The target is a TnsA endonuclease N-terminal domain-containing protein from Endozoicomonas montiporae.

Target sequence: MGMHLATESPNEFNFAEFLEADSRVRGFISQPQTITYDLYQIGHQYTADFLVDFYIFKPTFYEIKPKGFEMSEEEEDKFYEIEKTFNDMDFNFILVTGDYIEKGLV

Starting minibinder: MKKNKQKINNTILLFINGIWEVVVGFKRDGRTVPVRVEAETEDELIEKAVEELIEEDDNFDEDDLIATLKAIIRRYKRSQ

Co-folded model of the target and the binder:
Amino acid sequence: MGMHLATESPNEFNFAEFLEADSRVRGFISQPQTITYDLYQIGHQYTADFLVDFYIFKPTFYEIKPKGFEMSEEEEDKFYEIEKTFNDMDFNFILVTGDYIEKGLV
Amino acid sequence: MKKNKQKINNTILLFINGIWEVVVGFKRDGRTVPVRVEAETEDELIEKAVEELIEEDDNFDEDDLIATLKAIIRRYKRSQ
Repeated sequence: MGMHLATESPNEFNFAEFLEADSRVRGFISQPQTITYDLYQIGHQYTADFLVDFYIFKPTFYEIKPKGFEMSEEEEDKFYEIEKTFNDMDFNFILVTGDYIEKGLV
Repeated sequence: MKKNKQKINNTILLFINGIWEVVVGFKRDGRTVPVRVEAETEDELIEKAVEELIEEDDNFDEDDLIATLKAIIRRYKRSQ
């Protein structure tokens, strides 16, 4: 049985169910550690939706967005900096839209 | 200004297969510089992380690092 999960939206709930069914997933938690990143020289805090521990892939932080999500230029810059921060610390970061069931996790 | 103490800006803590792992990040030259340590116990983890962080930048305050890492471990255990 996996860990207790508190989810914030239907997309997050569906993603958690998808993780529960995926045999590659050793475990996951929602609302993992908050990180800081800089955007336009201003510090911000960010908490991913999930941290997923895999048997054979490095731990990966996920941000879940609804199907059809479109990023503004500022949001693109934001997630670039967030991904860079996680990558600098040797973790994966993936932004997943609501069609992730059709595309897979990795 | 030589008096500003260095601070941890990011921490990722994991307990996998009986091993604690922490990646501690701090800012240098606009990037996050990581320090990664592993240990079988919380006390050993903190000791190793503090030693390596101070070796990487001697402008860290040791007591501040210990307190910060203890708080991080406490939060991690609460979230499990």

All structures here are predicted, and each binding outcome is computed from their interfaces rather than measured.

Round 1 makes N10->I + L13->N in the first strand of the starting binder, our initial reference. N10 rests against target I35 and M89 and hydrogen-bonds to the backbone of target T36, while L13 makes a backbone hydrogen bond to target Q33. The pair is predicted to impair binding severely and is dropped. No reliable complex emerges. Isoleucine cannot make asparagine's side-chain hydrogen bond, which may contribute, but either substitution could be responsible.

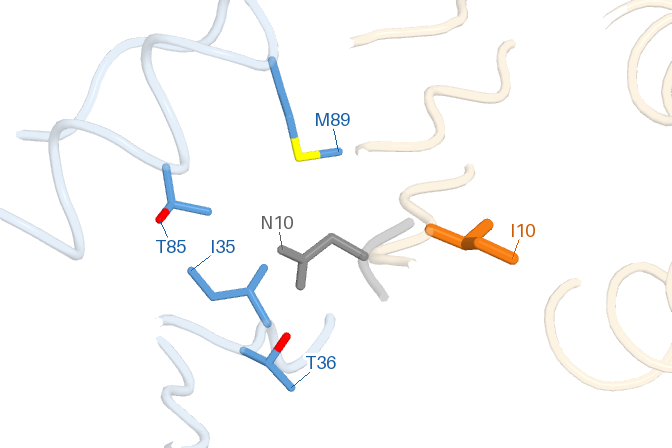
N10->I laid onto the reference pose, with the old side chain in gray, the new one in orange, and target I35, T36, T85 and M89 in blue. In every panel, a dashed line is a polar contact in that particular model; the discussion ignores those that don't recur across predictions.

Round 2 tries I12->G + I72->A. I12, in the first strand, lies against target F61 and F91; I72, in the second helix, has no consistent partner on the target. The result is computed to be highly unfavorable, and the variant cannot be placed with confidence. Glycine probably leaves the two aromatic rings uncovered, although its effect is not isolated.

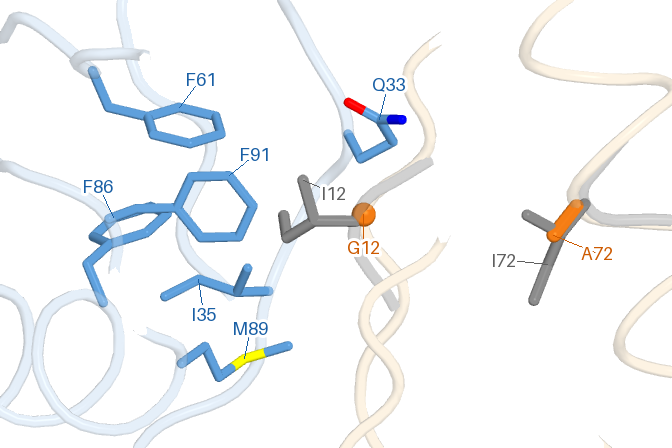
I12->G + I72->A laid onto the reference pose, with target I35, F61, F86 and F91.

Round 3 combines I16->M + R31->F. First-strand I16 grazes target R26 and D53, and third-strand R31 forms a salt bridge with target D88. Together the substitutions are expected to hurt a great deal. There is no dependable pose to inspect, but phenylalanine cannot pair with a negative charge, which is one possible cost.

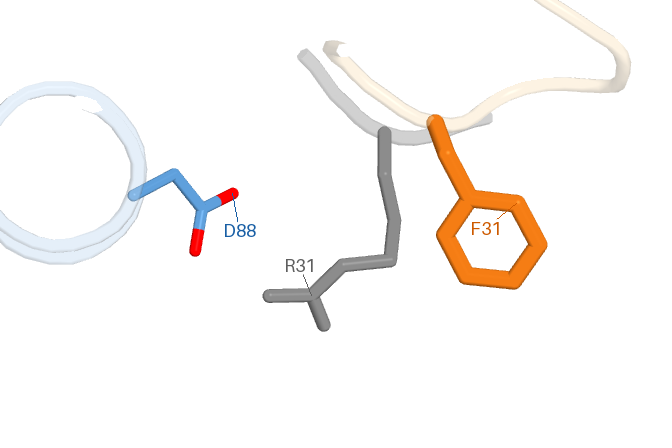
R31->F laid onto the reference pose, with target D88.

Round 4 makes N17->K alone, at a loop residue that only brushes target R26. Binding is predicted to stay about the same, so the reference is retained. K17 now lies against target R26; the added contact may be offset by bringing two positive charges together.

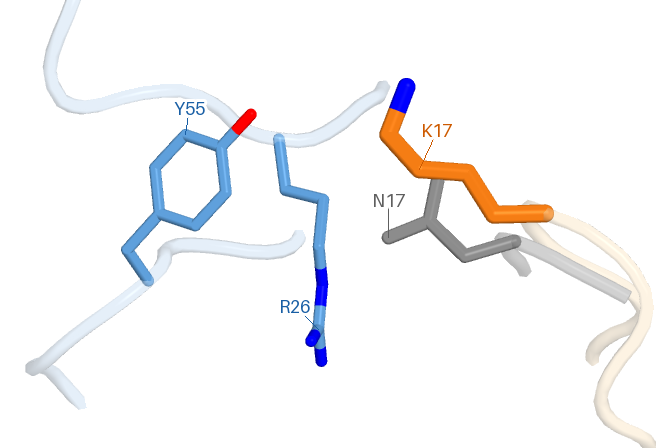
N17->K with target R26 and Y55, the old binder laid onto the new pose.

Round 5 tests L13->K + R31->H, changing the residues that make the backbone bond to target Q33 and the salt bridge to target D88. This is predicted to diminish binding sharply, and no trustworthy pose results. Histidine, shorter and mostly neutral, is probably a poor stand-in for arginine, though the new charge at binder position 13 could matter as much.

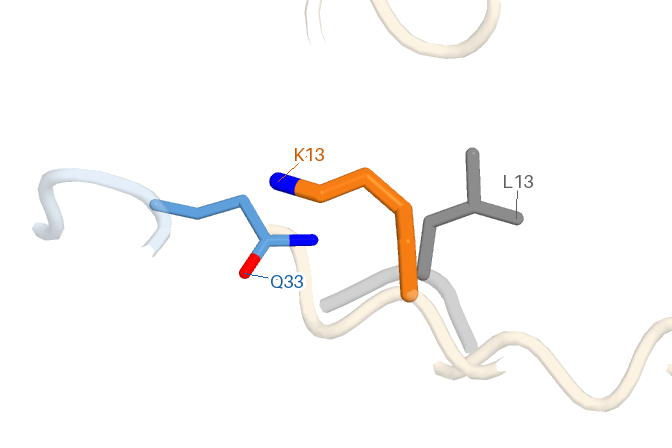
L13->K laid onto the reference pose, with target Q33.

Round 6 introduces I72->S + Q80->R, in the second helix and at the binder's tail, where neither residue keeps steady contact with the target. The pair is computed to be favorable and enters the reference. S72 still has no regular partner, but R80 reaches target I29. Arginine's long hydrocarbon stem can cover a nonpolar side chain, a plausible but unisolated source of the gain.

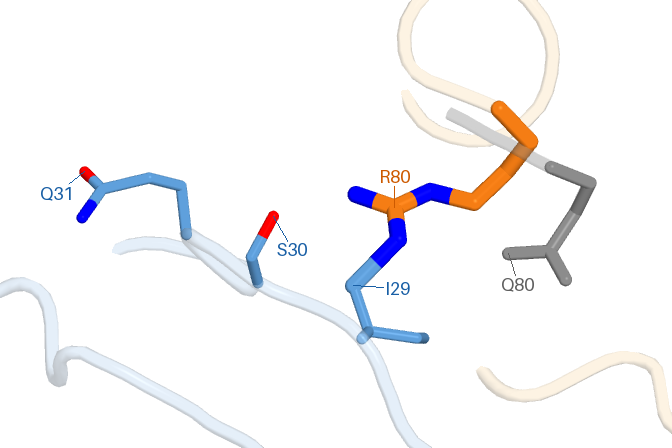
Q80->R with target I29, S30 and Q31.

Round 7 makes L13->I + K27->F. L13 holds its backbone bond to target Q33, and K27, in the second strand, pairs with target D38. These substitutions are expected to hurt and are set aside. I13 keeps the bond, but F27 finds no lasting contact. Binder N9 also loses its backbone bond to target T36, and binder T32 leaves target M89. Removing the salt bridge may loosen this end of the interface, or the branched isoleucine may disturb the strand.

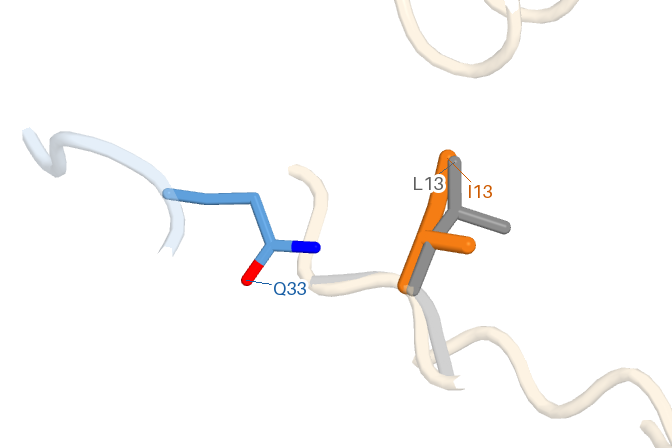
L13->I with target Q33.

Round 8 pairs I12->T + G25->L. I12 sits on target F61 and F91, while second-strand G25 just reaches target M89. The combination is predicted to impair binding greatly, leaving no credible pose. Threonine would bring a hydroxyl to an oily surface, and leucine may not fit where glycine does.

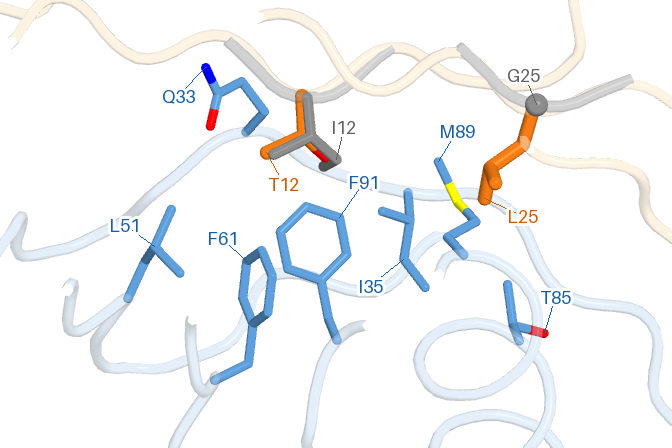
I12->T + G25->L laid onto the reference pose, with target I35, F61, M89 and F91.

Round 9 tries I16->D, at a residue that in the current reference leans on target R26 and D53. It is predicted to improve binding and is carried forward. D16 forms a salt bridge with target R26, an attraction that apparently outweighs the nearby negative charge of target D53.

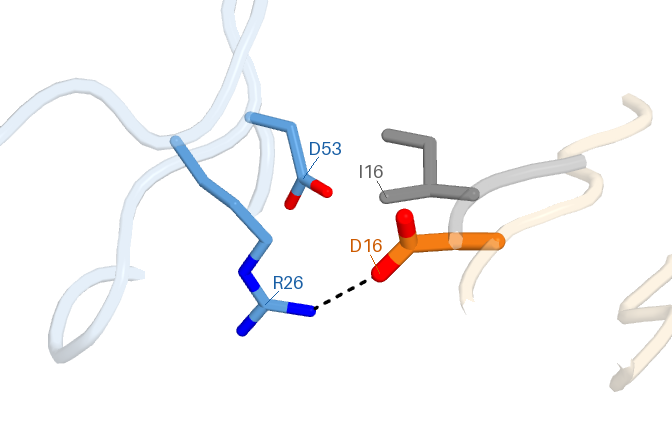
I16->D with target R26 and D53.

Round 10 applies L13->P + D16->I, altering the residue bonded to target Q33 and the one paired with target R26. The outcome is computed to be strongly unfavorable. P13 retains a backbone bond to target Q33, but I16 only skims target R26 and D53, and the binder shifts. Binder L14 gains target F91, while binder R31 and T32 lose their polar links to target D88, and T32 leaves target M89. Proline may distort the strand, compounding the lost salt bridge at position 16.

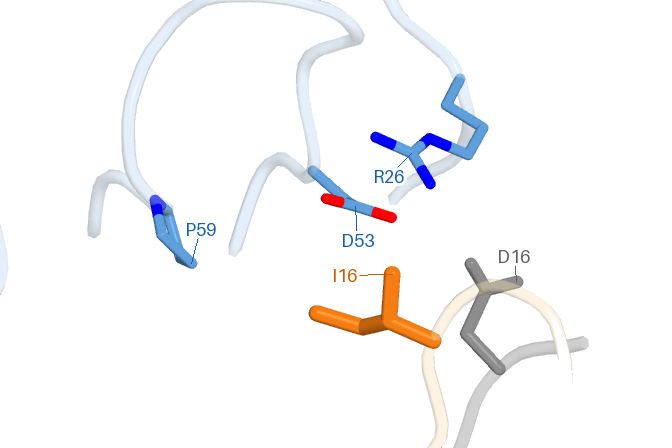
D16->I with target R26, D53 and P59.

Round 11 tests D16->I + T32->S. D16 pairs with target R26, and third-strand T32 makes a backbone bond to target D88 while resting on target D88 and M89. The change is expected to hurt badly, so the reference stands. I16 contacts target R26, G27 and D53, and binder L14 gains target L51, but S32 hardly reaches target D88. The new packing probably cannot repay the contacts lost at both sites.

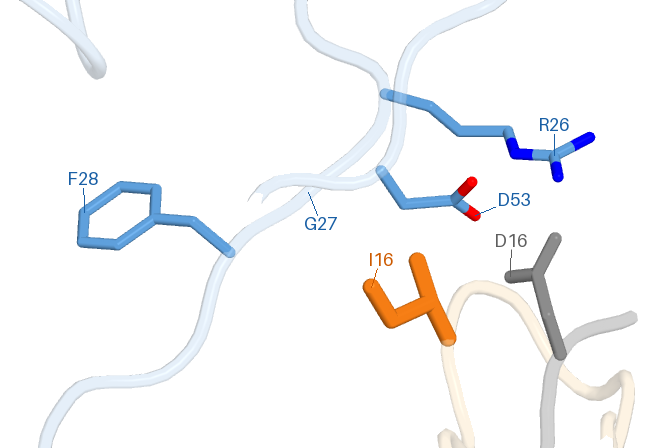
D16->I with target R26, G27, F28 and D53.

Round 12 makes L14->W + D16->I. First-strand L14 has only glancing contact with target L51 and P59, and D16 has its salt bridge to target R26. This pair is predicted to boost binding, and the variant becomes the reference. W14 spreads over target L51, P59 and F91, while I16 settles on target G27, F28 and I29. Binder N10, I12 and L13 add contacts with target T36, I35 and Q33, respectively. In exchange, binder K27 and R31 lose their salt bridges and binder T32 its backbone bond.

The large indole ring probably fills a nonpolar patch that leucine scarcely reaches. Since aspartate is preferred at position 16 in round 9, isoleucine's value there may depend on its neighbors; W14 is not tested alongside D16.

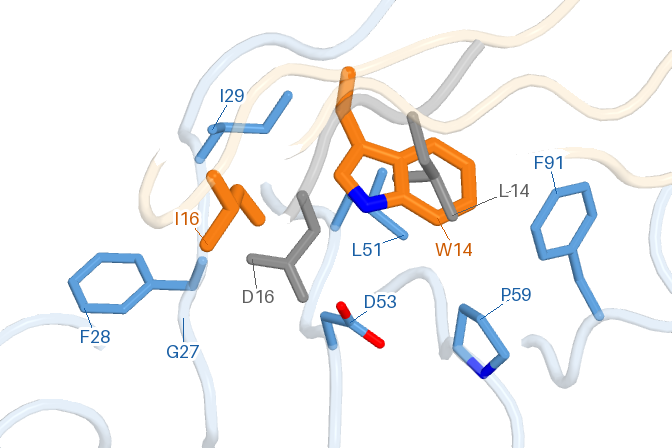
L14->W + D16->I with target G27, F28, I29, L51, P59 and F91.

Round 13 tries S72->Q + R80->T. In this reference, S72 has a backbone hydrogen bond with target Q33, and R80 covers target I29 while bonding to the backbone of target S30 and Q31. The substitutions are predicted to diminish binding and are not kept. Q72 and T80 make only faint contact with target Q33 and I29, respectively, although binder W14 and I16 gain contacts elsewhere. Threonine is likely too short to replace arginine, and glutamine may be too bulky for serine's place.

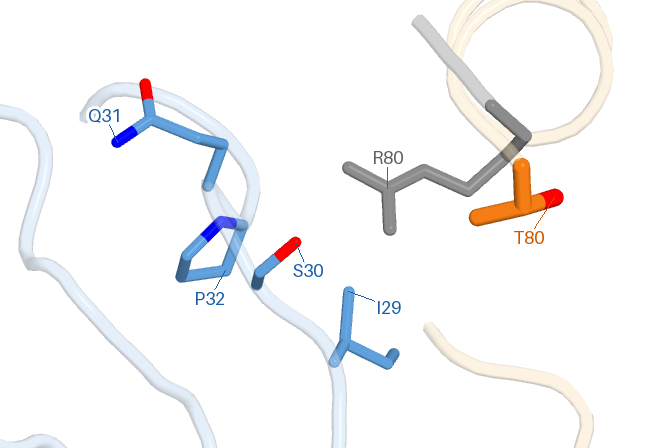
R80->T with target I29, S30, Q31 and P32.

Round 14 introduces I12->N + L13->G. I12 now nestles among target I35, F61, F86, M89 and F91, and L13 both bonds to and rests on target Q33. The pair is computed to be very unfavorable, with no reliable placement. A polar amide probably suits this hydrophobic cluster poorly, and glycine may make the strand too flexible.

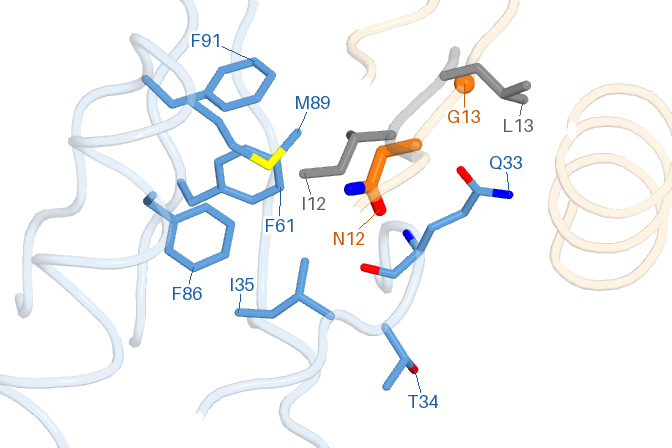
I12->N + L13->G laid onto the reference pose, with target Q33, I35, F61, M89 and F91.

Round 15 makes V23->A, at a second-strand residue lying against target M89 and F91. It is expected to hurt, so valine stays. A23 keeps target F91 but no longer reaches target M89, and binder R80 loses its packing against target I29. As a lone substitution, it suggests that valine's extra bulk helps cover the hydrophobic patch.

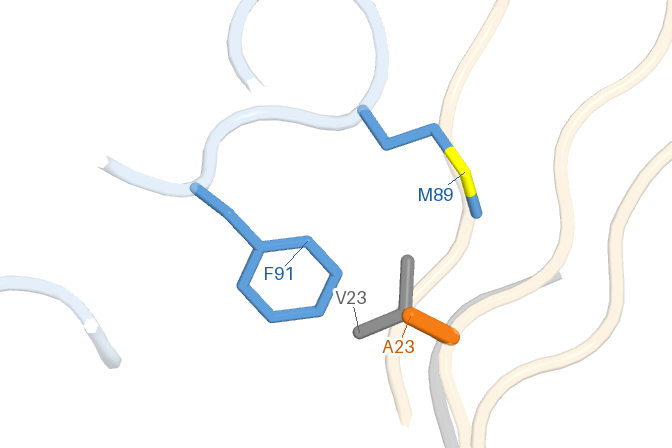
V23->A with target M89 and F91.

Round 16 combines I12->N + V23->L. Both old residues touch target M89 and F91, with I12 also meeting target I35, F61 and F86. This is predicted to impair binding drastically, and no convincing complex forms. Asparagine is again a likely liability, so the result says little about leucine at position 23.

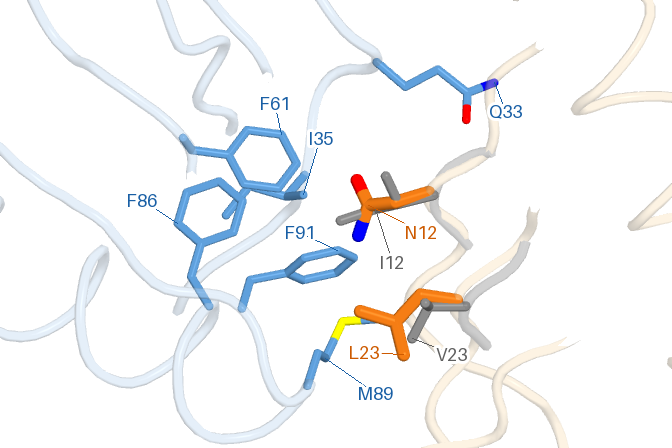
I12->N + V23->L laid onto the reference pose, with target I35, F61, F86, M89 and F91.

Round 17 tests N17->K + S79->K. N17 now hydrogen-bonds to the backbone of target R26, whereas S79, in the second helix, has no persistent contact. The pair is expected to help and is adopted. K17 keeps that bond, lies along target R26 and adds a hydrogen bond to target Y55, while K79 bonds to the backbone of target P32. Binder W14 gains a hydrogen bond to target D53, and binder I16 gains packing and a backbone bond with target R26. Lysine's reach probably brings more polar partners into range. N17->K is neutral in round 4, so the gain may come from K79, the changed surroundings, or both.

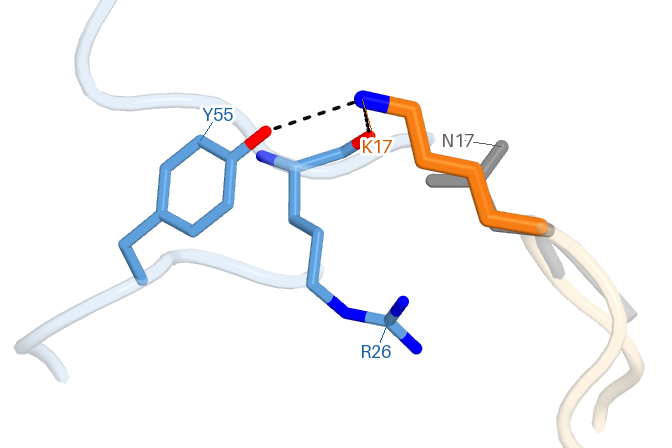
N17->K with target R26 and Y55.

The best design overall is that of round 17, which carries L14->W + N17->K + I72->S + S79->K + Q80->R, with position 16 back at isoleucine. Together these substitutions are predicted to improve binding greatly over the start.

Final sequence: MKKNKQKINNTILWFIKGIWEVVVGFKRDGRTVPVRVEAETEDELIEKAVEELIEEDDNFDEDDLIATLKASIRRYKRKR

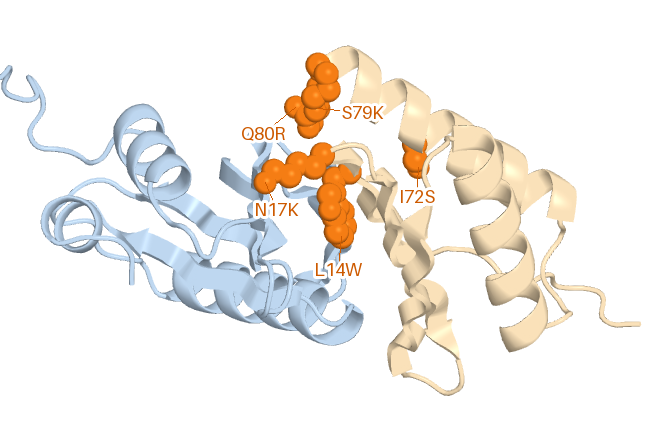
The whole final complex, with the target in pale blue, the binder in pale orange, and side chains that differ from the start as orange spheres.

The predictions favor a binder whose first strand hydrogen-bonds along target Q33 and T36 while covering the hydrophobic surface around target I35, L51, F61, M89 and F91. That calls for a branched nonpolar side chain at binder position 12, a large aromatic at 14 and more bulk than alanine at 23. Binder N10, L13 and T32 are best retained, although their replacements are tested only in pairs. Binder position 16 can offer aspartate to target R26 or, alongside W14, isoleucine to target G27 and I29.

At the rim, the predictions favor long hydrogen-bond donors at binder positions 17, 79 and 80, reaching target R26, Y55 and the backbone from S30 to P32, together with a small serine at binder position 72. These preferences also rest on paired substitutions. The salt bridges to target D38 and D88 appear dispensable once nonpolar coverage grows. The choices to avoid are glycine or polar residues at binder position 12, proline, glycine or polar residues at 13, and shorter side chains at 23 and 80.